# Nanobody mutations against a BrnT family toxin

The target is a BrnT family toxin: MTESLTHLFAGISEFGWNPPKRESNLIDHKIDFAHVRQIFDGYIFVRRSDRHGEIRYQIFGYLEGREVAVACTIRGTFCHIISARRARKDERRKYYDRL

The starting nanobody, numbered sequentially along its chain: EVQLVESGGGVVQPGGSLRLSCAASGFAFRSNPMYWYRQAAGIERELIASIYISGSTDYVDSVKGRFTISRDNSENTMYLQMNSLRAEDTGLYYCASIKPKILVFDEEPYLYWGQGTLVTVSS

Folding the sequences together gives this model.
């Protein structure tokens, strides 16, 4: 499962989202889904984060000088972004403790 | 191609000092955490010192106060200053860095390794 998770994220080549959600996320969190792929330029931390029986993932990384947490689903090489927000203090500590 | 090359090992008396170097190439040195490990005969490699991207450091208790890890980002080189050496410090010393850029929470990452430099502490 964990080895599979690394392969899954390494295989991502396309990103998508619900356009109204992109708009609200930009307003609410000042993070544009269209820029999220940039976090893959550095180290990222990933984990499975199921919600209401749906398989979801979290990605933690740096975007434009900020640590962010991205919720997504993945189908093949396609990453569907659900939300993007600033990482919480407890999440940032876990991220830094590994780097 | 990533390369890590250790140097500075040798024979030293108890209480003596050595300074190890790890020359790195093939990756963005300043953007990677770096580590020192050691391996005594018949024992698995153990992590002894870490230096993070921020410059903060961690040490295993057995070397705290005696060893100092440092890095020079302009020279792509990491160091380990070893003071007050003891017989139990004898072993093969390796530098290491994280191999994948995609890390999984609660899992140890795969590492790039050097070939090691031998430190012998004996009278």
């Amino acid at each position: 499962m964990t080895e599979s998770l690394t392969h899954l994220f390494a295989g991502i080549s396309e990103f998508g989202w619900n356009p109204p959600k992109r708009e609200s996320n930009l307003i609410d969190h000042k993070i544009d889904f269209a820029h999220v792929r940039q976090i893959f330029d550095g180290y990222i931390f990933v984990r499975r984060s199921d919600r209401h029986g749906e398989i979801r993932y979290q990605i933690f990384g740096y975007l434009e000088g900020r640590e962010v947490a991205v919720a997504c689903t993945i189908r093949g090489t396609f990453c569907h972004i659900i939300s993007a927000r600033r990482a919480r203090k407890d999440e940032r500590r876990k991220y830094y403790d590994r780097l | 191609e990533v390369q890590l090359v250790e140097s500075g090992g040798g024979v030293v008396q108890p209480g003596g000092s050595l300074r190890l170097s790890c020359a790195a190439s093939g990756f963005a040195f300043r953007s990677n955490p770096m580590y020192w490990y050691r391996q005594a005969a018949g024992i698995e490699r153990e992590l002894i010192a870490s230096i993070y991207i921020s410059g903060s450091t961690d040490y295993v208790d057995s070397v705290k106060g005696r060893f100092t890890i440092s890095r020079d980002n302009s020279e792509n080189t990491m160091y380990l200053q070893m003071n007050s050496l003891r017989a139990e410090d004898t072993g093969l010393y390796y530098c290491a860095s994280i191999k994948p850029k995609i890390l999984v929470f609660d899992e140890e990452p795969y590492l790039y390794w050097g070939q090691g430099t031998l430190v012998t502490v004996s009278s």

All structures and changes in binding here are computed predictions, not measurements.

## Round 1

Would you expect K101->Y to loosen the nanobody's hold on the target?

Prediction: Yes, it loosens. In the starting design, which is the first reference, CDR3 residue K101 lies against target Y43 and forms a backbone hydrogen bond with target I44. Tyrosine could in principle make the same bond, but the variant cannot be placed reliably on the target, so its contacts are unknown. K101 stays.

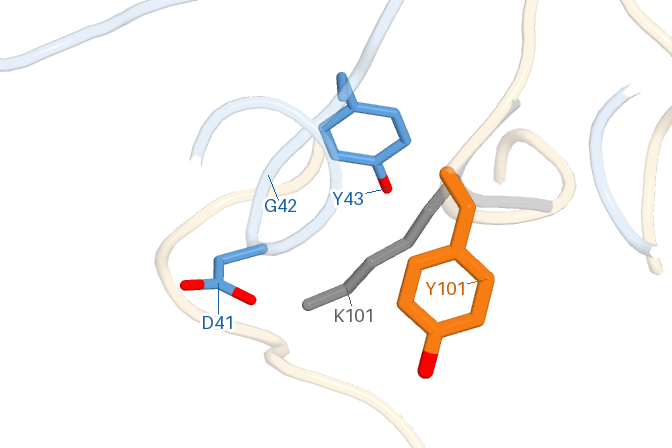
K101->Y near target D41, G42 and Y43, with the old side chain in gray, the new one in orange and target residues in blue. Dashes in these pictures mark polar contacts in a single prediction; the text goes by what most predictions agree on, which may be fewer bonds.

## Round 2

Up, down, or flat: binding after V104->W?

Prediction: Down. The reference rests V104, in CDR3, against target L5, pairing two aliphatic side chains. The tryptophan variant has no dependable bound structure. Its double ring may be too large for the space that valine occupies, and the reference is unchanged.

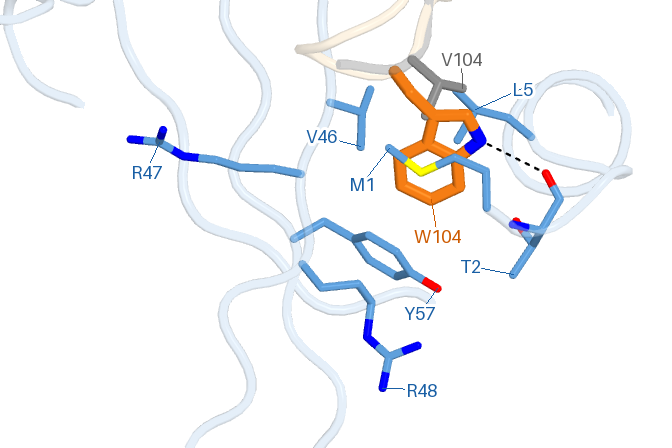
V104->W with target M1, T2, L5, V46, R47, R48 and Y57.

## Round 3

Would you keep the N32->W variant or drop it?

Prediction: Drop it; binding suffers. N32 in CDR1 makes a hydrogen bond to target Y43. Where tryptophan would sit is uncertain, but exchanging a small polar amide for a bulky ring plausibly sacrifices that bond.

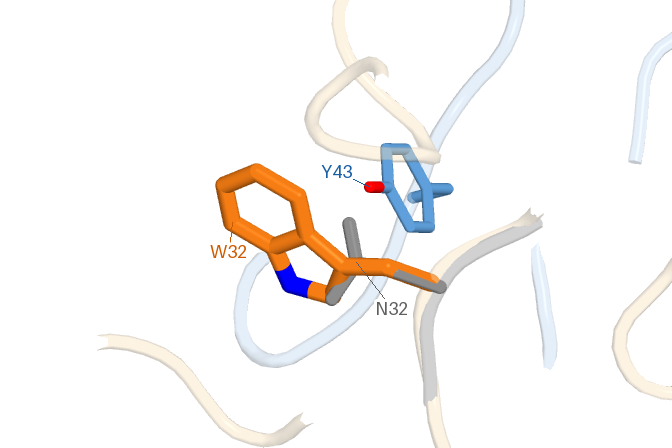
N32->W beside target Y43, with the variant laid onto the reference's pose.

## Round 4

Is binding lost with V104->Y?

Prediction: Yes, binding declines. Valine's contact with target L5 gives way to an arrangement too uncertain to interpret. Both tyrosine and tryptophan fall short here, which suggests that this CDR3 position prefers a compact side chain to an aromatic one. V104 is retained.

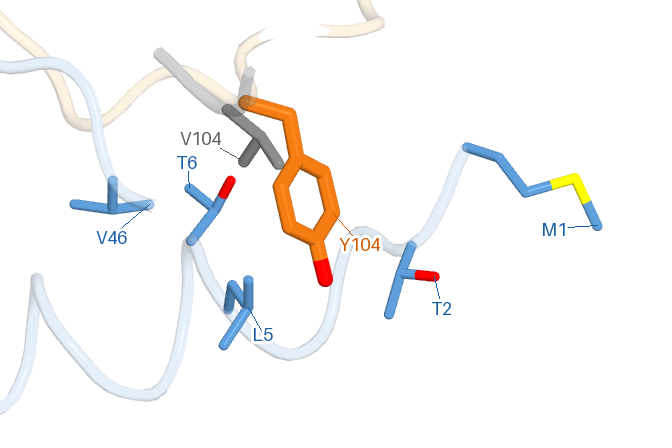
V104->Y among target M1, T2, L5, T6 and V46.

## Round 5

Which direction does binding move with L103->F/E108->K?

Prediction: Downward. In CDR3, L103 touches target Y43 and F45 while its backbone hydrogen-bonds to I44 and V46 in a target strand. Binder E108 only grazes target R98. The variant has no trustworthy pose, and this round alone cannot separate the effect of the larger ring from that of the charge reversal. Neither mutation is kept.

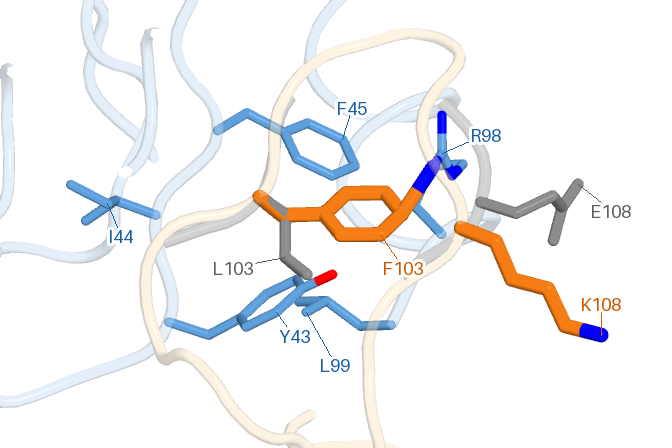
L103->F/E108->K with target Y43, I44, F45, R98 and L99.

## Round 6

Would you expect L103->F alone to weaken the nanobody's grip?

Prediction: Yes, it weakens, so phenylalanine is harmful even without the charge reversal. Its contacts cannot be assigned with confidence. Because leucine fits against target Y43 and F45 just where the two backbones pair, a rigid ring might push the chains out of alignment. The reference keeps L103.

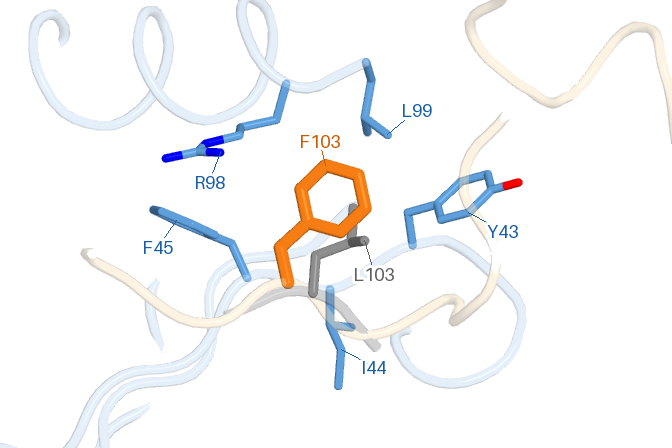
L103->F with target Y43, I44, F45, R98 and L99.

## Round 7

Does binding go up, go down or stay flat after I102->L?

Prediction: It goes down. I102 in CDR3 nestles between F9 and A10 of a target helix and I44 and V46 of the target strand. Leucine has the same size and similar hydrophobicity, yet yields no reliable complex. Shape may be what matters, since isoleucine branches closer to the backbone. I102 stays.

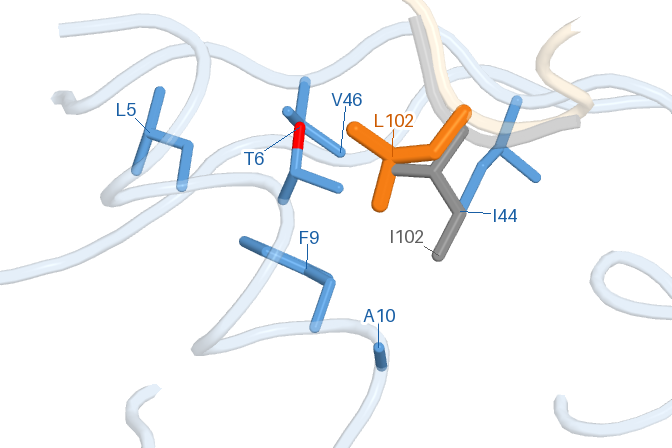
I102->L among target L5, T6, F9, A10, I44 and V46.

## Round 8

Is P33->Y/F105->N a variant to keep or to drop?

Prediction: One to drop; binding suffers. P33 in CDR1 meets target Y43 and L99. F105 in CDR3 covers target F45, V46, R47, F60 and K94, with a backbone hydrogen bond to V46. The new contacts are unresolved. Polar asparagine seems a poor match for that largely hydrophobic patch, but either mutation could be responsible.

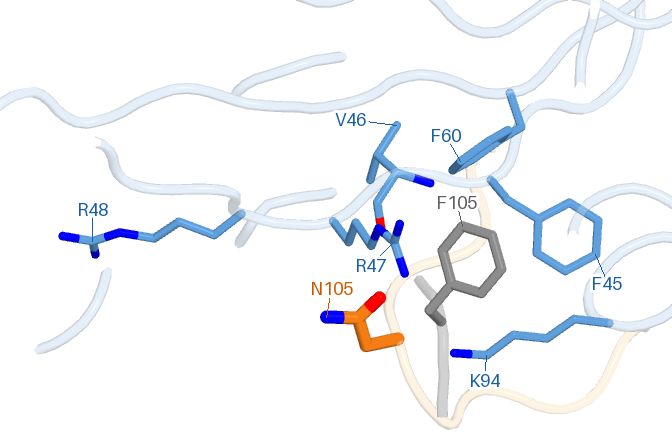
F105->N with target F45, V46, R47, R48, F60 and K94.

## Round 9

Does I53->W cost the nanobody any binding?

Prediction: Yes, binding declines. I53 in CDR2 holds target L99 through a hydrogen bond between backbones, which a larger side chain would not directly strengthen. Tryptophan may disturb the loop's position, although the variant's placement is too doubtful to show this. The mutation is discarded.

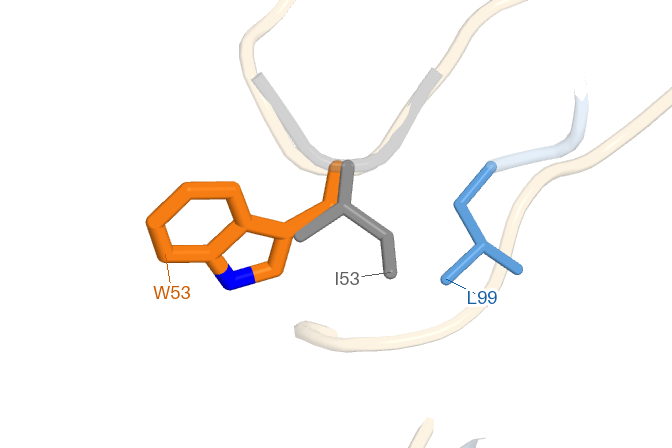
I53->W near target L99, with the variant superimposed on the reference's pose.

## Round 10

Which way does binding move with Y52->W?

Prediction: Downward. Y52, also in CDR2, leans on target L99. Tryptophan preserves the aromatic character while widening the ring system and removing the hydroxyl. Without a credible bound structure, the contacts cannot say which difference matters. Y52 remains.

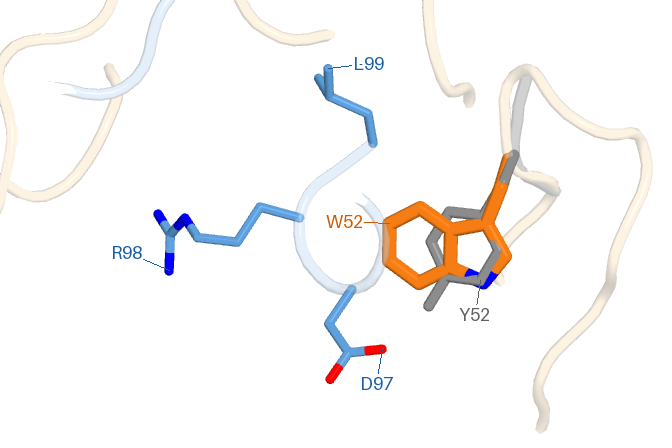
Y52->W near target D97, R98 and L99, with the variant laid onto the reference's pose.

## Round 11

Would you expect S31->I/L103->W to loosen the hold on the toxin?

Prediction: Yes, it loosens. S31 in CDR1 only brushes target Y43, whereas binder L103 sits against the target strand. Neither replacement can be located with confidence. Crowding at 103 would agree with the phenylalanine result, but the two mutations are not tested separately. The starting design is still the reference.

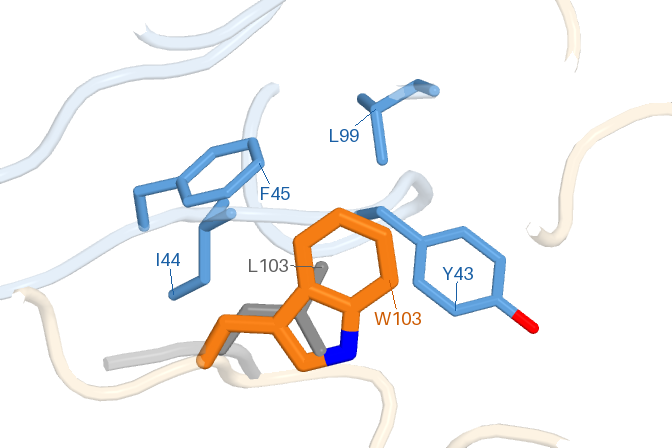
L103->W with target Y43, I44, F45 and L99.

## Round 12

Up, down, or flat: where is binding after P100->S?

Prediction: Up, by a large margin. P100 in CDR3 hardly reaches target Y43, and serine makes only glancing contact with target T6 and Y43. The clearer gains lie elsewhere: binder Y52 now meets target R98, binder K101 meets target G42, and binder Y110 meets target T6.

Proline restricts the backbone and lacks an amide hydrogen, so removing it probably lets CDR3, and the nanobody with it, settle more closely onto the target. A residue can thus matter greatly while touching very little. This variant becomes the reference.

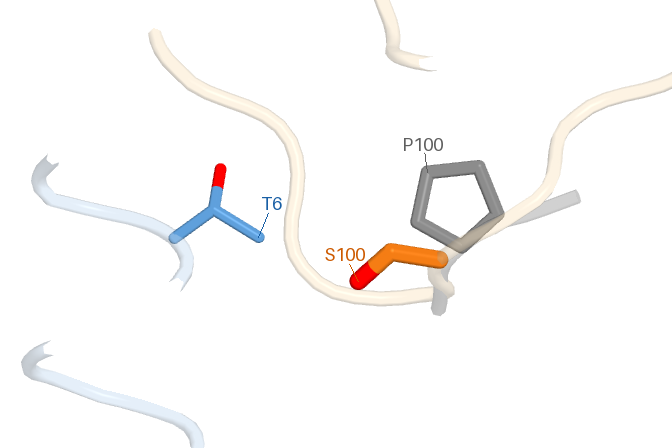
P100->S beside target T6.

## Round 13

Would you keep F105->I or drop it?

Prediction: Keep it; binding improves. In the current reference, binder F105 lies against target F45, R47 and F60 and makes a backbone hydrogen bond to target V46. Isoleucine preserves all of these and adds packing with target V46 and Y95. The branched aliphatic side chain appears to fit this mostly hydrophobic patch better than a flat ring does. The reference now carries S100 and I105.

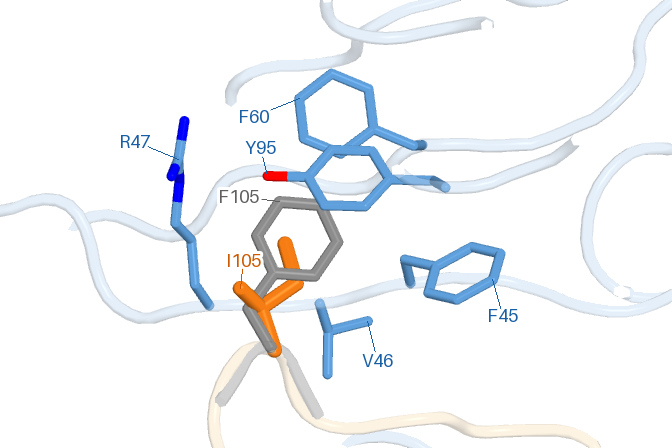
F105->I among target F45, V46, R47, F60 and Y95.

## Round 14

Is binding lost with S100->Y?

Prediction: No, it is roughly preserved. Tyrosine turns serine's faint touch on target T6 into real packing, while binder V104 loses a contact with target V46. The gain and the loss may offset each other. With no clear benefit, the reference keeps S100.

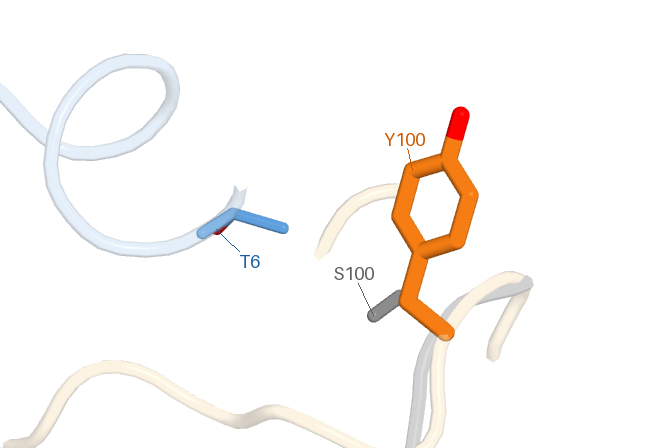
S100->Y beside target T6.

## Round 15

In which direction does K101->Y move binding, now that S100 and I105 are in place?

Prediction: Downward. Like lysine, tyrosine lies against target G42 and Y43 and keeps the backbone hydrogen bond to target I44. It even adds packing with I44, so the contacts do not explain the decline. This mutation fares worse in both backgrounds, and K101 stays.

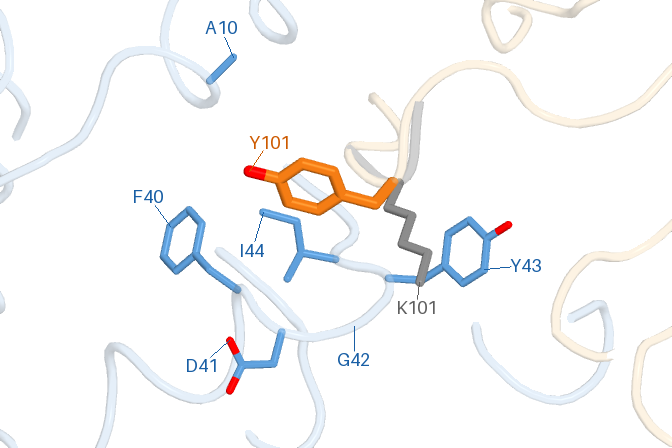
K101->Y with target A10, F40, D41, G42, Y43 and I44.

## Round 16

Would you expect S100->T to loosen the nanobody's hold?

Prediction: No, the hold is about the same. Threonine, one methyl group larger, settles against target T6, which serine only skims. Serine, threonine and tyrosine all perform similarly, supporting the idea that the gain at this position comes from removing proline. S100 remains in the reference.

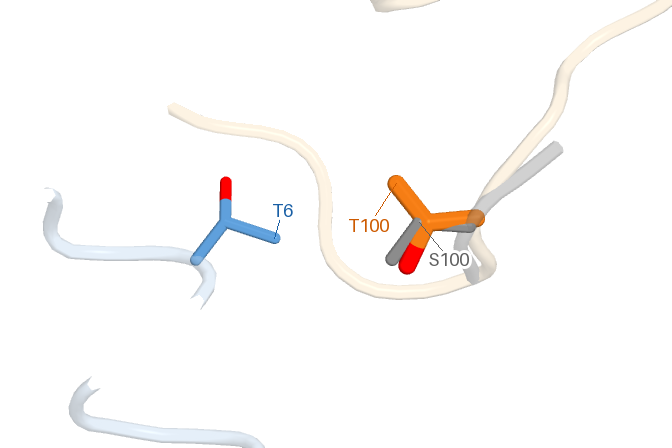
S100->T beside target T6.

## Round 17

Is binding up, down or flat after I98->L/E108->P?

Prediction: Up. Both positions are in CDR3. Leucine at 98 rests on target Y43 as isoleucine does, and neither glutamate nor proline at 108 keeps a lasting contact with the target. The contacts therefore leave the gain unexplained. Leucine might fit the ring better, or proline might steady the loop, but neither is tested alone. Both mutations enter the reference.

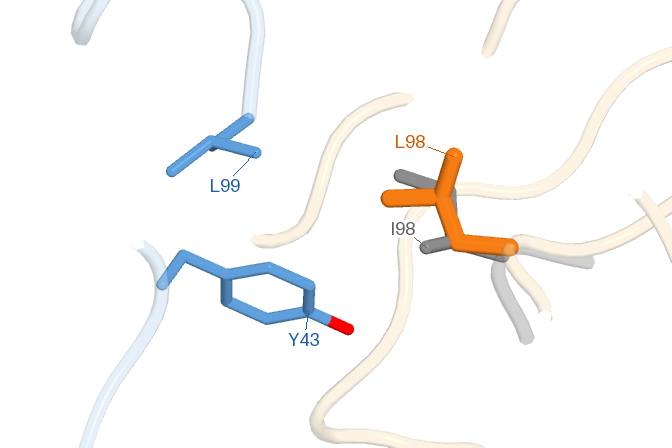
I98->L with target Y43 and L99.

## Round 18

Would you keep the S31->N/N32->T variant or drop it?

Prediction: Either way; binding hardly shifts. In CDR1, asparagine at 31 grazes target Y43 just as serine does, and threonine at 32 takes over the hydrogen bond to that same residue. Set beside the tryptophan result, this suggests that a small polar side chain suits position 32. The reference is left as it is.

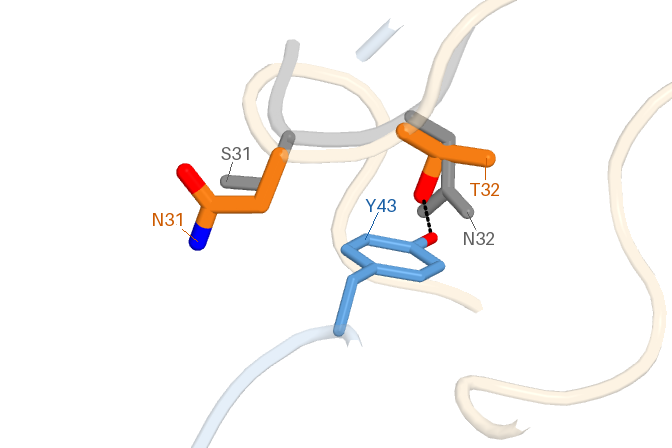
S31->N/N32->T beside target Y43.

## What does this target want from a binder?

The best design carries I98->L/P100->S/F105->I/E108->P and is predicted to bind far better than the start, with moderate confidence in its modelled interface.

Its sequence is: EVQLVESGGGVVQPGGSLRLSCAASGFAFRSNPMYWYRQAAGIERELIASIYISGSTDYVDSVKGRFTISRDNSENTMYLQMNSLRAEDTGLYYCASLKSKILVIDEPPYLYWGQGTLVTVSS

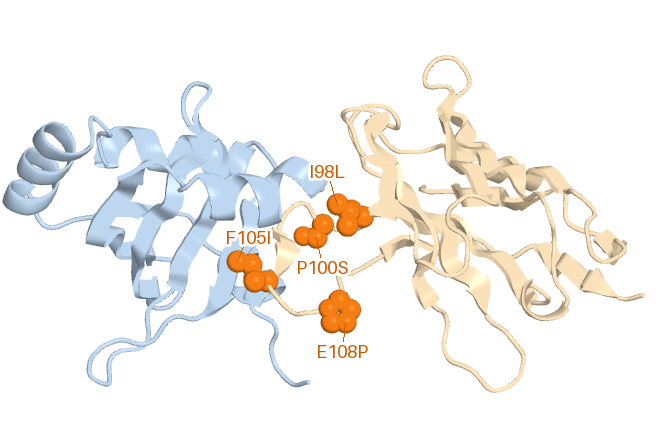
The whole final complex, with the target in pale blue, the binder in pale orange and the side chains that differ from the start as orange spheres.

The predictions favor a CDR3 that runs along the target strand, with backbone hydrogen bonds from binder K101, L103 and I105 to target I44 and V46. From binder positions 102 to 105, they favor aliphatic side chains. Isoleucine at 102 bridges the target's helix and strand, leucine at 103 meets target F45, valine at 104 meets target L5 and V46, and isoleucine at 105 fits the patch around target F45, F60 and Y95. Serine, threonine and tyrosine all serve at binder position 100, and L98 and P108 are favored as a pair.

Around this core, target Y43 takes a hydrogen bond from a small polar residue at binder position 32 and packing from binder L98 and K101. Binder P33, Y52 and I53 gather around target L99. The final model also has a salt bridge from binder D58 to target R98 and packing of binder Y110 on target T6, although no round mutates either position.

The predictions argue against proline at binder position 100, leucine at 102, aromatic replacements at 101, 103 and 104, and tryptophan at 32, 52 or 53. Overall, they favor well-fitted side chains and a backbone free to lie along the target strand over added bulk.